The target is a DMP19 family protein from Methylomicrobium lacus.

Target sequence: MADLIDTTVDKLIRRGFDPMRSPFAHKVAVMLVTAQGIIDNGGFEYLFGNPFHQETRLEDFIAVYEAVGAAKSAEAFQVALTRWREGLSDFESLDAVLWANSEANYKKLDEYIVNHESEYV

Starting minibinder sequence: MKEKIKKLAKAVEKALKLIGIIKVKFSEEYKKKLEEDFTKKSLYRIAKGIYLGLYMSGKHEEAKALEKFMADNFGFKKV

Predicted complex (target, then binder):
Amino acid sequence: MADLIDTTVDKLIRRGFDPMRSPFAHKVAVMLVTAQGIIDNGGFEYLFGNPFHQETRLEDFIAVYEAVGAAKSAEAFQVALTRWREGLSDFESLDAVLWANSEANYKKLDEYIVNHESEYV
Amino acid sequence: MKEKIKKLAKAVEKALKLIGIIKVKFSEEYKKKLEEDFTKKSLYRIAKGIYLGLYMSGKHEEAKALEKFMADNFGFKKV
Repeated sequence: MADLIDTTVDKLIRRGFDPMRSPFAHKVAVMLVTAQGIIDNGGFEYLFGNPFHQETRLEDFIAVYEAVGAAKSAEAFQVALTRWREGLSDFESLDAVLWANSEANYKKLDEYIVNHESEYV
Repeated sequence: MKEKIKKLAKAVEKALKLIGIIKVKFSEEYKKKLEEDFTKKSLYRIAKGIYLGLYMSGKHEEAKALEKFMADNFGFKKV
């Protein structure tokens, strides 16, 4: 059964979501779902080491977590991005933050979408 | 319900291998989730994130394959 997040994301995709050009609110919905799902599967190593972000600004992933109020997840993401850019791949403690907060992050996204309803019409 | 969850986990893994995503090793924590309290919702969310990542990166053939998998196995219909 589709929920608000899923329905919203699907609508944005059908309308031609572009991670470089779409409005910020659209990035919040699509990119948070993208990152959280990928990280829940294989952590930051899976996200950074695969072609999931070649057409994206990596800092936008951090901004979308910040926008929904997921401060701990945004901080972990920033540290992970810094490590990855330095050629490091030790993400275990940072993955744990995202995993522990996964459900809360989806709930915060749901609240964000409700509170920004006009951006998704 | 356990049989459906196992079938779903295998199908996601197969789809990932089929579309050329690197060998994805499920963490020990993720494997425990599959046995203890992993739900169809959690697996769907993982598949959705991967799908969107492929889509945003122009990997449309791979995204289509995963979309078909999600439709066939989660009952979710996409237009």

All structures and effects on binding described here are computed estimates that have not been tested by experiment.

## Two lysines and a leucine

Are the binder replacements K48->R, L52->K and K59->E deleterious to binding? Yes, the predicted loss is large, and the starting design stays.

Originally, K48 forms salt bridges with the target's D6 and D10, L52 nestles against its V9, I13, V33 and T34, and K59 rests on its P51. The variant has no reliable modeled placement, so its contacts are unknown. A charge in the largely hydrophobic patch around L52 is a plausible culprit, though the replacements cannot be separated.

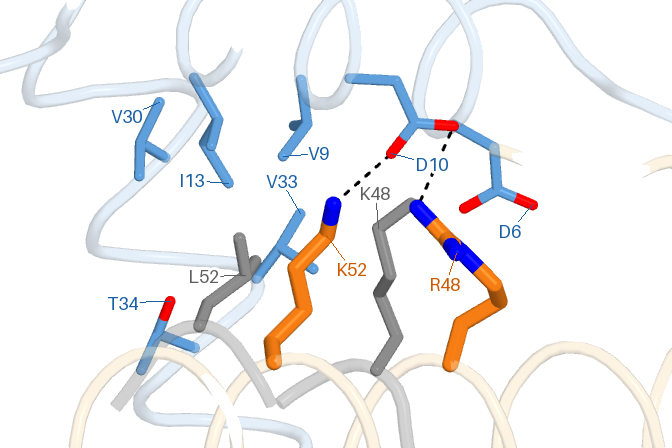
L52->K and K48->R near the target's D6, V9, D10 and I13, with old side chains gray, new ones orange and target residues blue. These views use one predicted model apiece and draw its polar contacts as dashes; a bond that most other predictions lack is treated as absent in the text.

## Positions 26 and 33

Does the variant with F26->K and K33->R enhance binding? Yes, it is predicted to, and it becomes the best design so far.

Position 26 gives up its packing on the target's N41. In helix 2, however, where K33 had no stable contact, R33 forms a salt bridge with the target's D40, hydrogen bonds to that residue's backbone and lies against W99. Arginine's broad, flat tip suits this mix of acid and aromatic ring, and probably contributes to the gain.

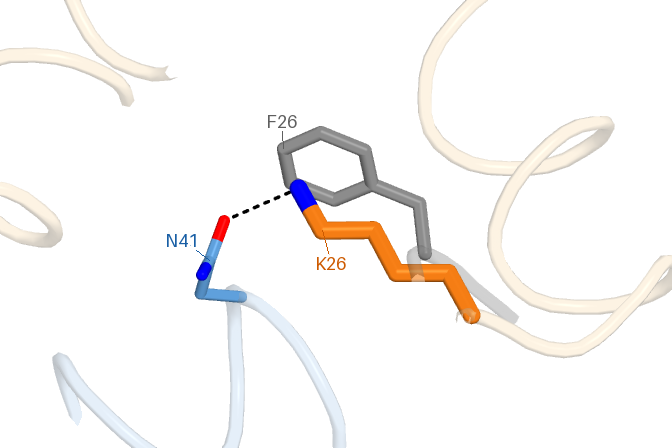
F26->K beside the target's N41, with the old binder laid onto the new pose.

## Four changes in size

Do V24->L, Y30->L, G53->V and M56->V give better affinity than the best design so far? No, predicted affinity is much poorer, and all four are dropped.

Beforehand, V24 touches the target's E45, Y30 contacts its N41, G42 and W99, and M56 reaches its F17, P19, T34, T56 and F61. G53 just grazes the target near I38 and F52. No dependable pose emerges for the variant. Valine may be too bulky at 53 and too short at 56.

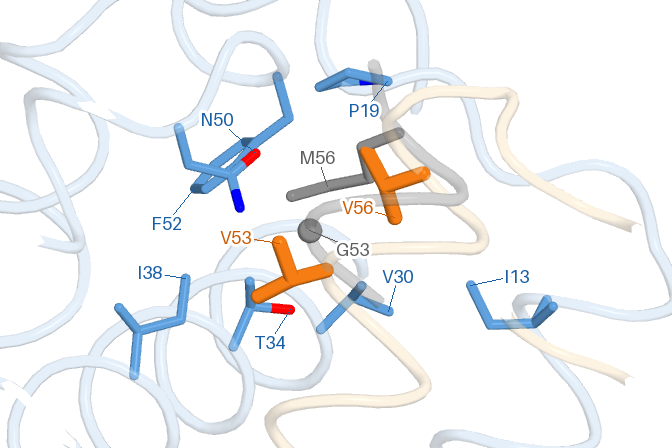
M56->V and G53->V among the target's P19, T34, I38 and F52.

## Swapping rings and branches

Could I22->F, S27->E, Y30->F and I50->V give the binder a tighter hold? No, the modeled hold stays similar, and none is kept.

F22 gains packing on the target's N41, while F30 loses the tyrosine's hydrogen bond to that residue's backbone and most of its packing. V50 keeps the target's F52 but trades N41 and Y46 for I38, and E27 finds no lasting partner. Gains and losses may cancel.

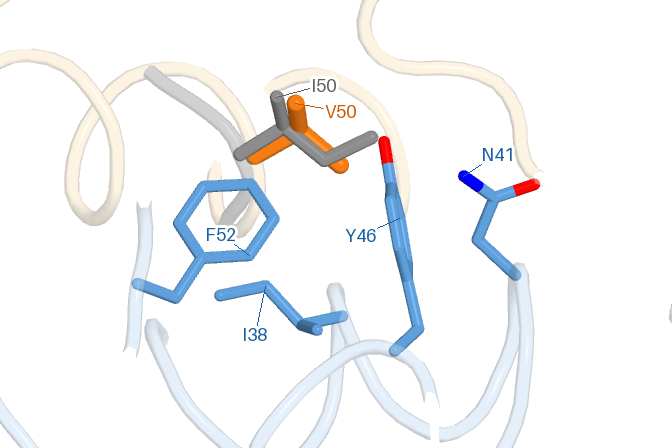
I50->V with the target's I38, N41, Y46 and F52.

## Histidine at 52

Is the L52->H variant worse at binding than the best design so far? No, it is predicted to be better, and it carries forward.

Local contacts do not explain this: leucine touches the target's V9, I13, V33 and T34, and histidine only V9. Elsewhere, the binder's K41 gains a salt bridge with the target's D3, and its E29 leaves the like-charged target residue E92 and packs on W99, although the binder's Y30 loses contacts. A shift in how the binder sits may be responsible.

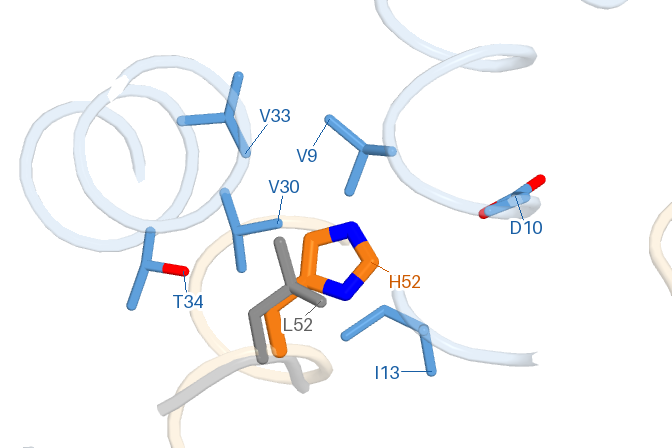
L52->H facing the target's V9, I13, V33 and T34.

## Positions 30 and 52

Is combining Y30->F with H52->L favorable or unfavorable for binding? The prediction is unfavorable, so Y30 and H52 stay.

L52 recovers its hydrophobic patch, and F30 packs on the target's N41 and W99. Meanwhile, the binder's I22 loses the target's N50, and its K26 loses a hydrogen bond that it had come to make with N41. Those losses may outweigh the added packing.

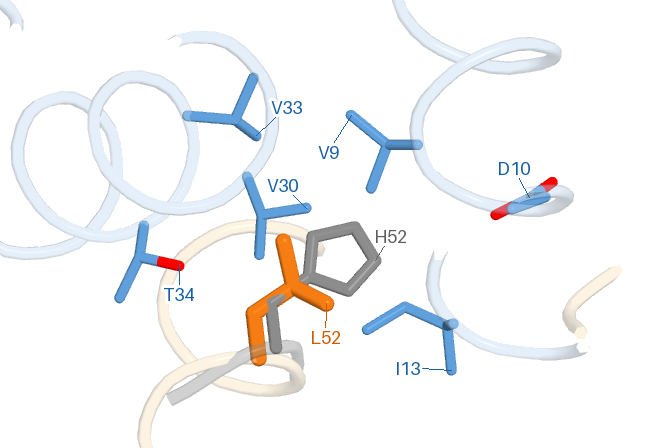
H52->L alongside the target's V9, I13, V33 and T34.

## Histidine at 45

Is R45->H deleterious to binding? Yes, severely so in the prediction, and it is discarded.

From helix 3, R45 forms a salt bridge with the target's E103 and packs on its Y106. With histidine, the binder cannot be placed with any certainty. This single replacement shows that the position matters, most likely because histidine is shorter, usually uncharged and a poor partner for the glutamate.

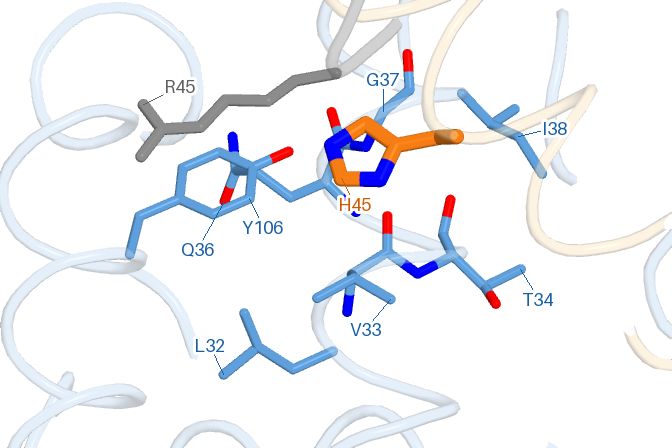
R45->H near the target's V33, G37 and Y106, with the variant laid onto the earlier design's pose.

## Three hydrophobic replacements

Does the variant with I22->L, E29->M and R45->I enhance binding? No, it sharply reduces predicted binding, and the best design so far stands.

The original I22 and E29 pack on the target's N50 and W99, respectively, and the variant again lacks a trustworthy pose. Isoleucine cannot pair with the target's E103, which fits the histidine result, though the other replacements may add to the damage.

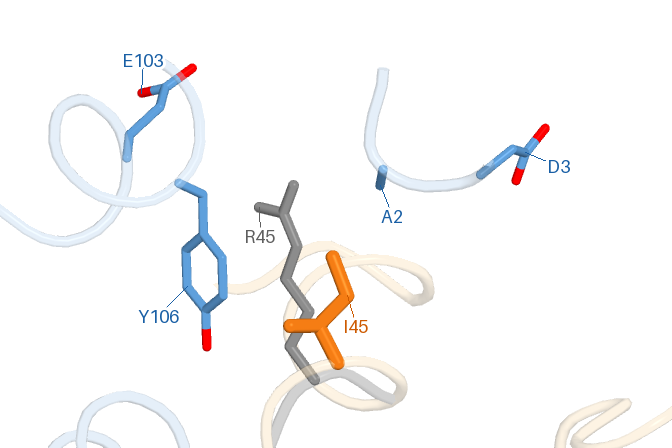
R45->I with the target's A2, D3, E103 and Y106.

## Positions 33 and 76

Do R33->N and F76->D give the binder better affinity? No, computed affinity is far poorer, and neither is kept.

Short, neutral N33 loses all of arginine's contacts with the target's D40 and W99. D76 loses phenylalanine's packing on the target's M1 and gains nothing. The broken salt bridge is the likelier cause, since the arrival of R33 accompanied an earlier improvement.

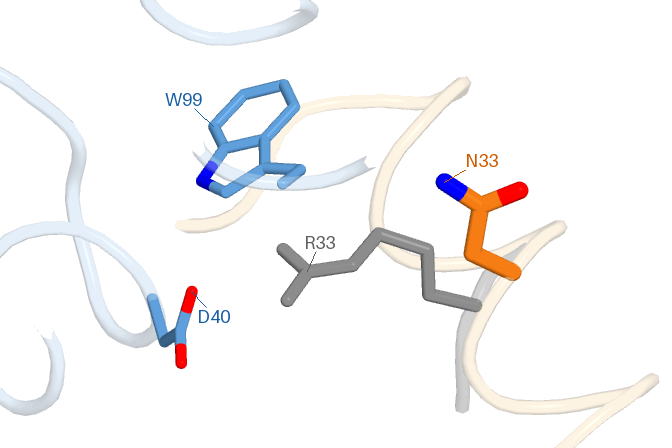
R33->N beside the target's D40 and W99.

## Helix 1, helix 3 and the tail

Could K14->E, I50->V, H52->L and V79->S tighten the hold? Yes, the modeled hold is tighter, making this the best design so far.

L52 again covers the target's V9, I13, V33 and T34, while the smaller V50 keeps its Y46 and F52 but releases I38 and N41. Positions 14 and 79 make no consistent contact before or after. Since leucine alone fared worse than histidine, its value seems to depend on the surrounding sequence, perhaps including the trimmed side chain at 50.

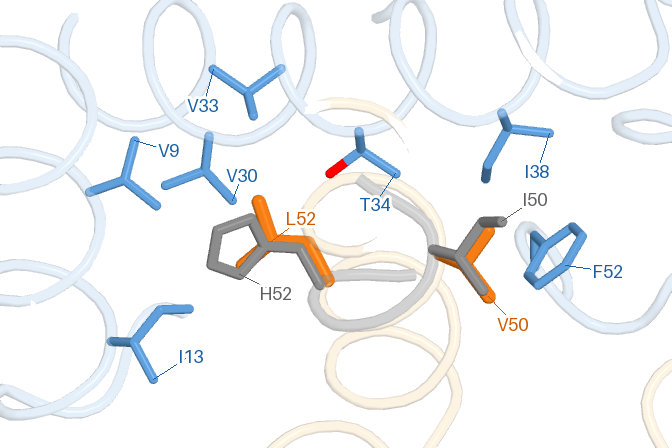
H52->L and I50->V against the target's V9, I13, V33, T34 and F52.

## From the loop to position 45

Is the variant with I22->A, E28->P, Y30->F and R45->K worse at binding than the best design so far? Yes, it is predicted to be worse and is set aside.

K45 still packs on the target's Y106 but loses the salt bridge with E103, suggesting that positive charge alone is insufficient. A22 exchanges packing on the target's N50 for a backbone hydrogen bond, and F30 packs on its N41. P28, like the glutamate before it, has no regular target contact, though proline could disturb helix 2.

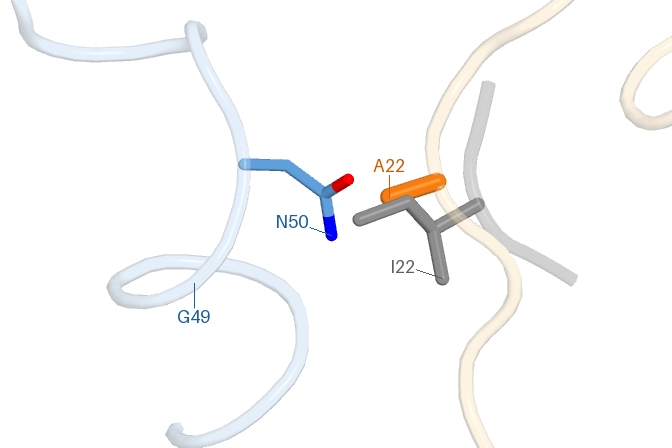
I22->A next to the target's G49 and N50.

## Two aromatics and an amide

Are Y44->F, S57->N and F76->W together favorable or unfavorable? They are favorable for predicted binding, and all three carry forward.

S57 hydrogen bonds to the target's backbone at P51, F52 and H53. N57 reaches P51, F52, Q54 and E55, its amide able to both donate and accept bonds along this loop. W76 packs on and hydrogen bonds to the target's D10, where F76 had no persistent contact. F44 loses a hydrogen bond to the target's D6 but still packs there, adding M1. Any of these could contribute.

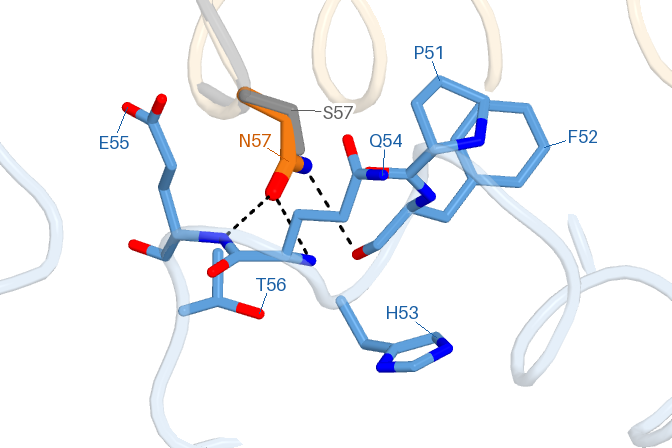
S57->N along the target's loop from P51 to T56.

## Two glutamines and a methionine

Are Y30->Q, L54->M and M56->Q deleterious? Yes, predicted binding weakens, and they are dropped.

Q30 picks up the target's W99, while M54 keeps its F52 but loses P51. Q56 occupies much the same site as methionine, touching the target's F17, P19 and T56 and hydrogen bonding to T34. That bond may not repay the cost of putting a polar amide in largely nonpolar surroundings. The binder's N57 also loses its bond to the target's P51.

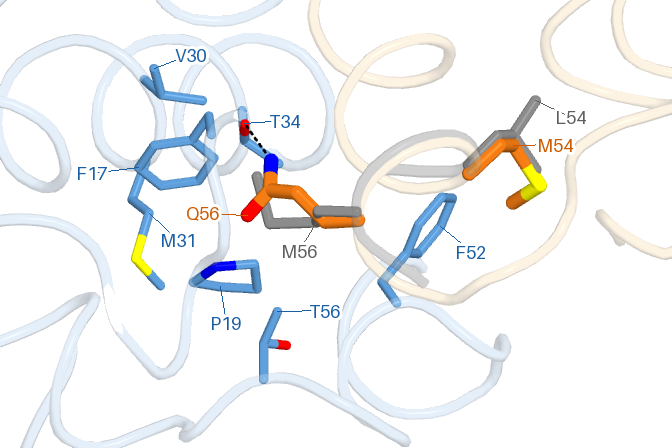
M56->Q and L54->M near the target's F17, P19, T34 and F52.

## Positions 16, 59 and 78

Does the variant with L16->Q, K59->W and K78->P enhance binding? Yes, modeled binding improves, and this becomes the best design so far.

L16 only brushes the target's N41 and Y46, whereas Q16 hydrogen bonds to both, a good match for their polar ends. W59 replaces lysine's packing on the target's P51 with an aromatic ring, a common partner for proline. P78 adds a backbone hydrogen bond to the target's R14. The credit cannot be divided among them.

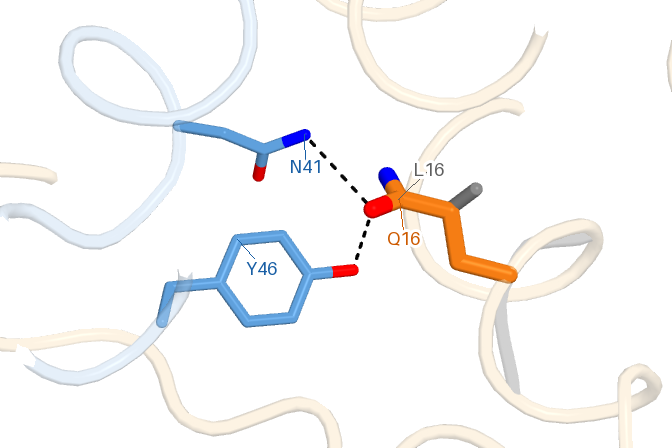
L16->Q with the target's N41 and Y46.

## Positions 12, 13 and 57

Do V12->Y, E13->M and N57->S give better affinity than the best design so far? No, predicted affinity falls steeply, and none is retained.

Y12 makes new packing and a hydrogen bond with the target's N41, but the binder's K26 loses its own bond there. M13, like E13, stays off the target. S57 bonds only to the target's P51 and F52, abandoning Q54 and E55. The shorter reach along that loop probably hurts.

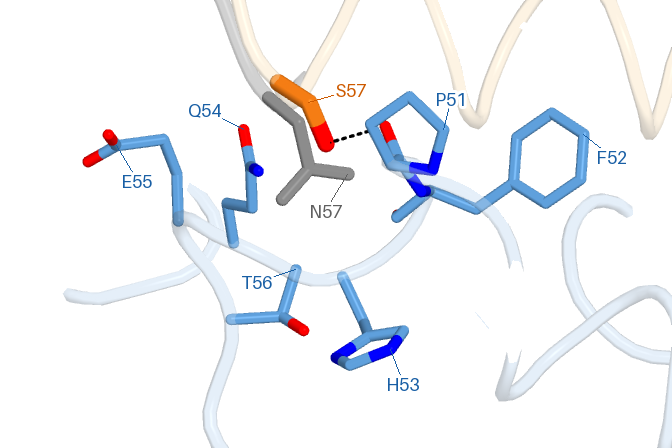
N57->S beside the target's P51, F52, Q54 and E55.

## Glycine at 23

Could K23->G give the binder a tighter hold? No, the computed hold is looser, so lysine stays.

Both residues make a backbone hydrogen bond to the target's N50, and the only loss is some distant packing between the binder's R33 and the target's D40. The contacts explain little here, though glycine may make the binder's loop too flexible.

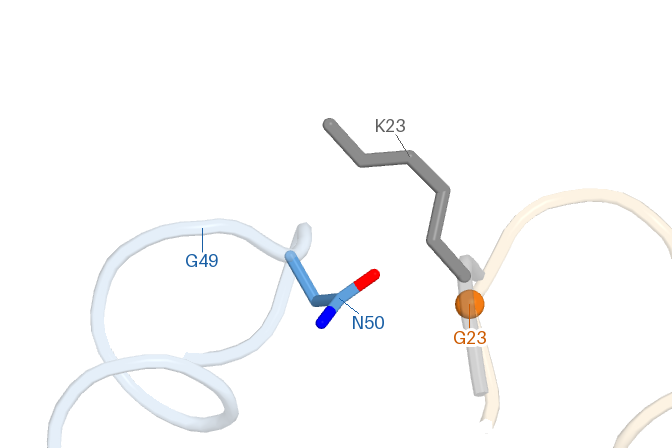
K23->G near the target's G49 and N50.

## Positions 16, 20, 45 and 57

Is the variant with Q16->L, G20->D, R45->K and N57->S worse at binding than the best design so far? Yes, it is predicted to be far worse and is discarded.

L16 loses the hydrogen bonds to the target's N41 and Y46, K45 loses the salt bridge with its E103, and S57 no longer reaches its Q54 or E55. Position 20 remains without a firm contact. The binder's R33 also lets go of the target's D40, so the decline probably reflects several polar anchors failing together.

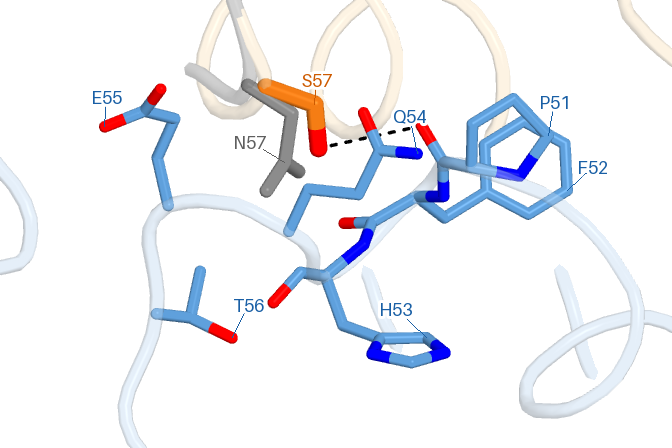
N57->S against the target's loop from P51 to T56.

## What this target wants

The best design overall is the variant that introduces L16->Q, K59->W and K78->P. Its modeled interface is confident, and its predicted binding is far better than the starting design's.

Final sequence: MKEKIKKLAKAVEEAQKLIGIIKVKKSEEYKKRLEEDFTKKSLFRIAKGVYLGLYMNGWHEEAKALEKFMADNFGWKPS

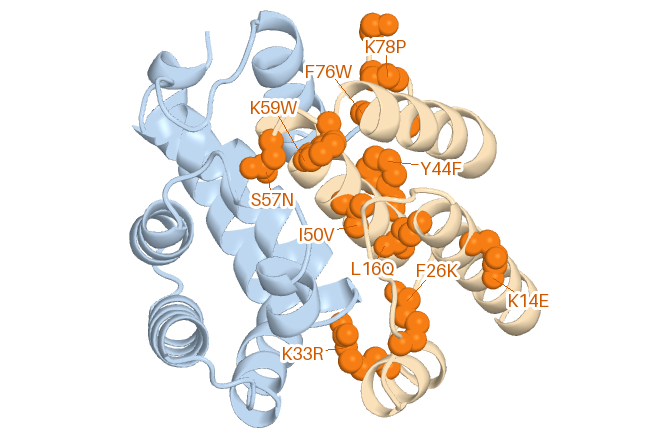
The final complex, with the target pale blue, the binder pale orange and side chains that differ from the start as orange spheres.

The predictions favor long, positive side chains facing the target's acids. The clearest case is the binder's R45, paired with the target's E103 and Y106: every variant replacing it fares worse, even with lysine. The binder's R33 similarly engages the target's D40 and W99, while its K48 bridges D6 and D10.

Helix 3 supplies the main hydrophobic contacts. The binder's V50 and L54 meet the target's F52, and its M56 reaches F17, P19 and F61. At 52, the target's V9 and I13 accommodate leucine or histidine, depending on context.

Around these, the predictions favor amides: the binder's Q16 for the target's N41 and Y46, and its N57 for the target's loop backbone. Binder tryptophans at 59 and 76 suit the target's P51 and D10. All four arrive with other replacements, so their individual value is uncertain.

The predictions argue against shortening the binder's arginines or placing glycine at 23. More tentatively, they disfavor a charge at 52, added bulk at 53, a short or polar residue at 56, and replacing Y30, which no improved variant does.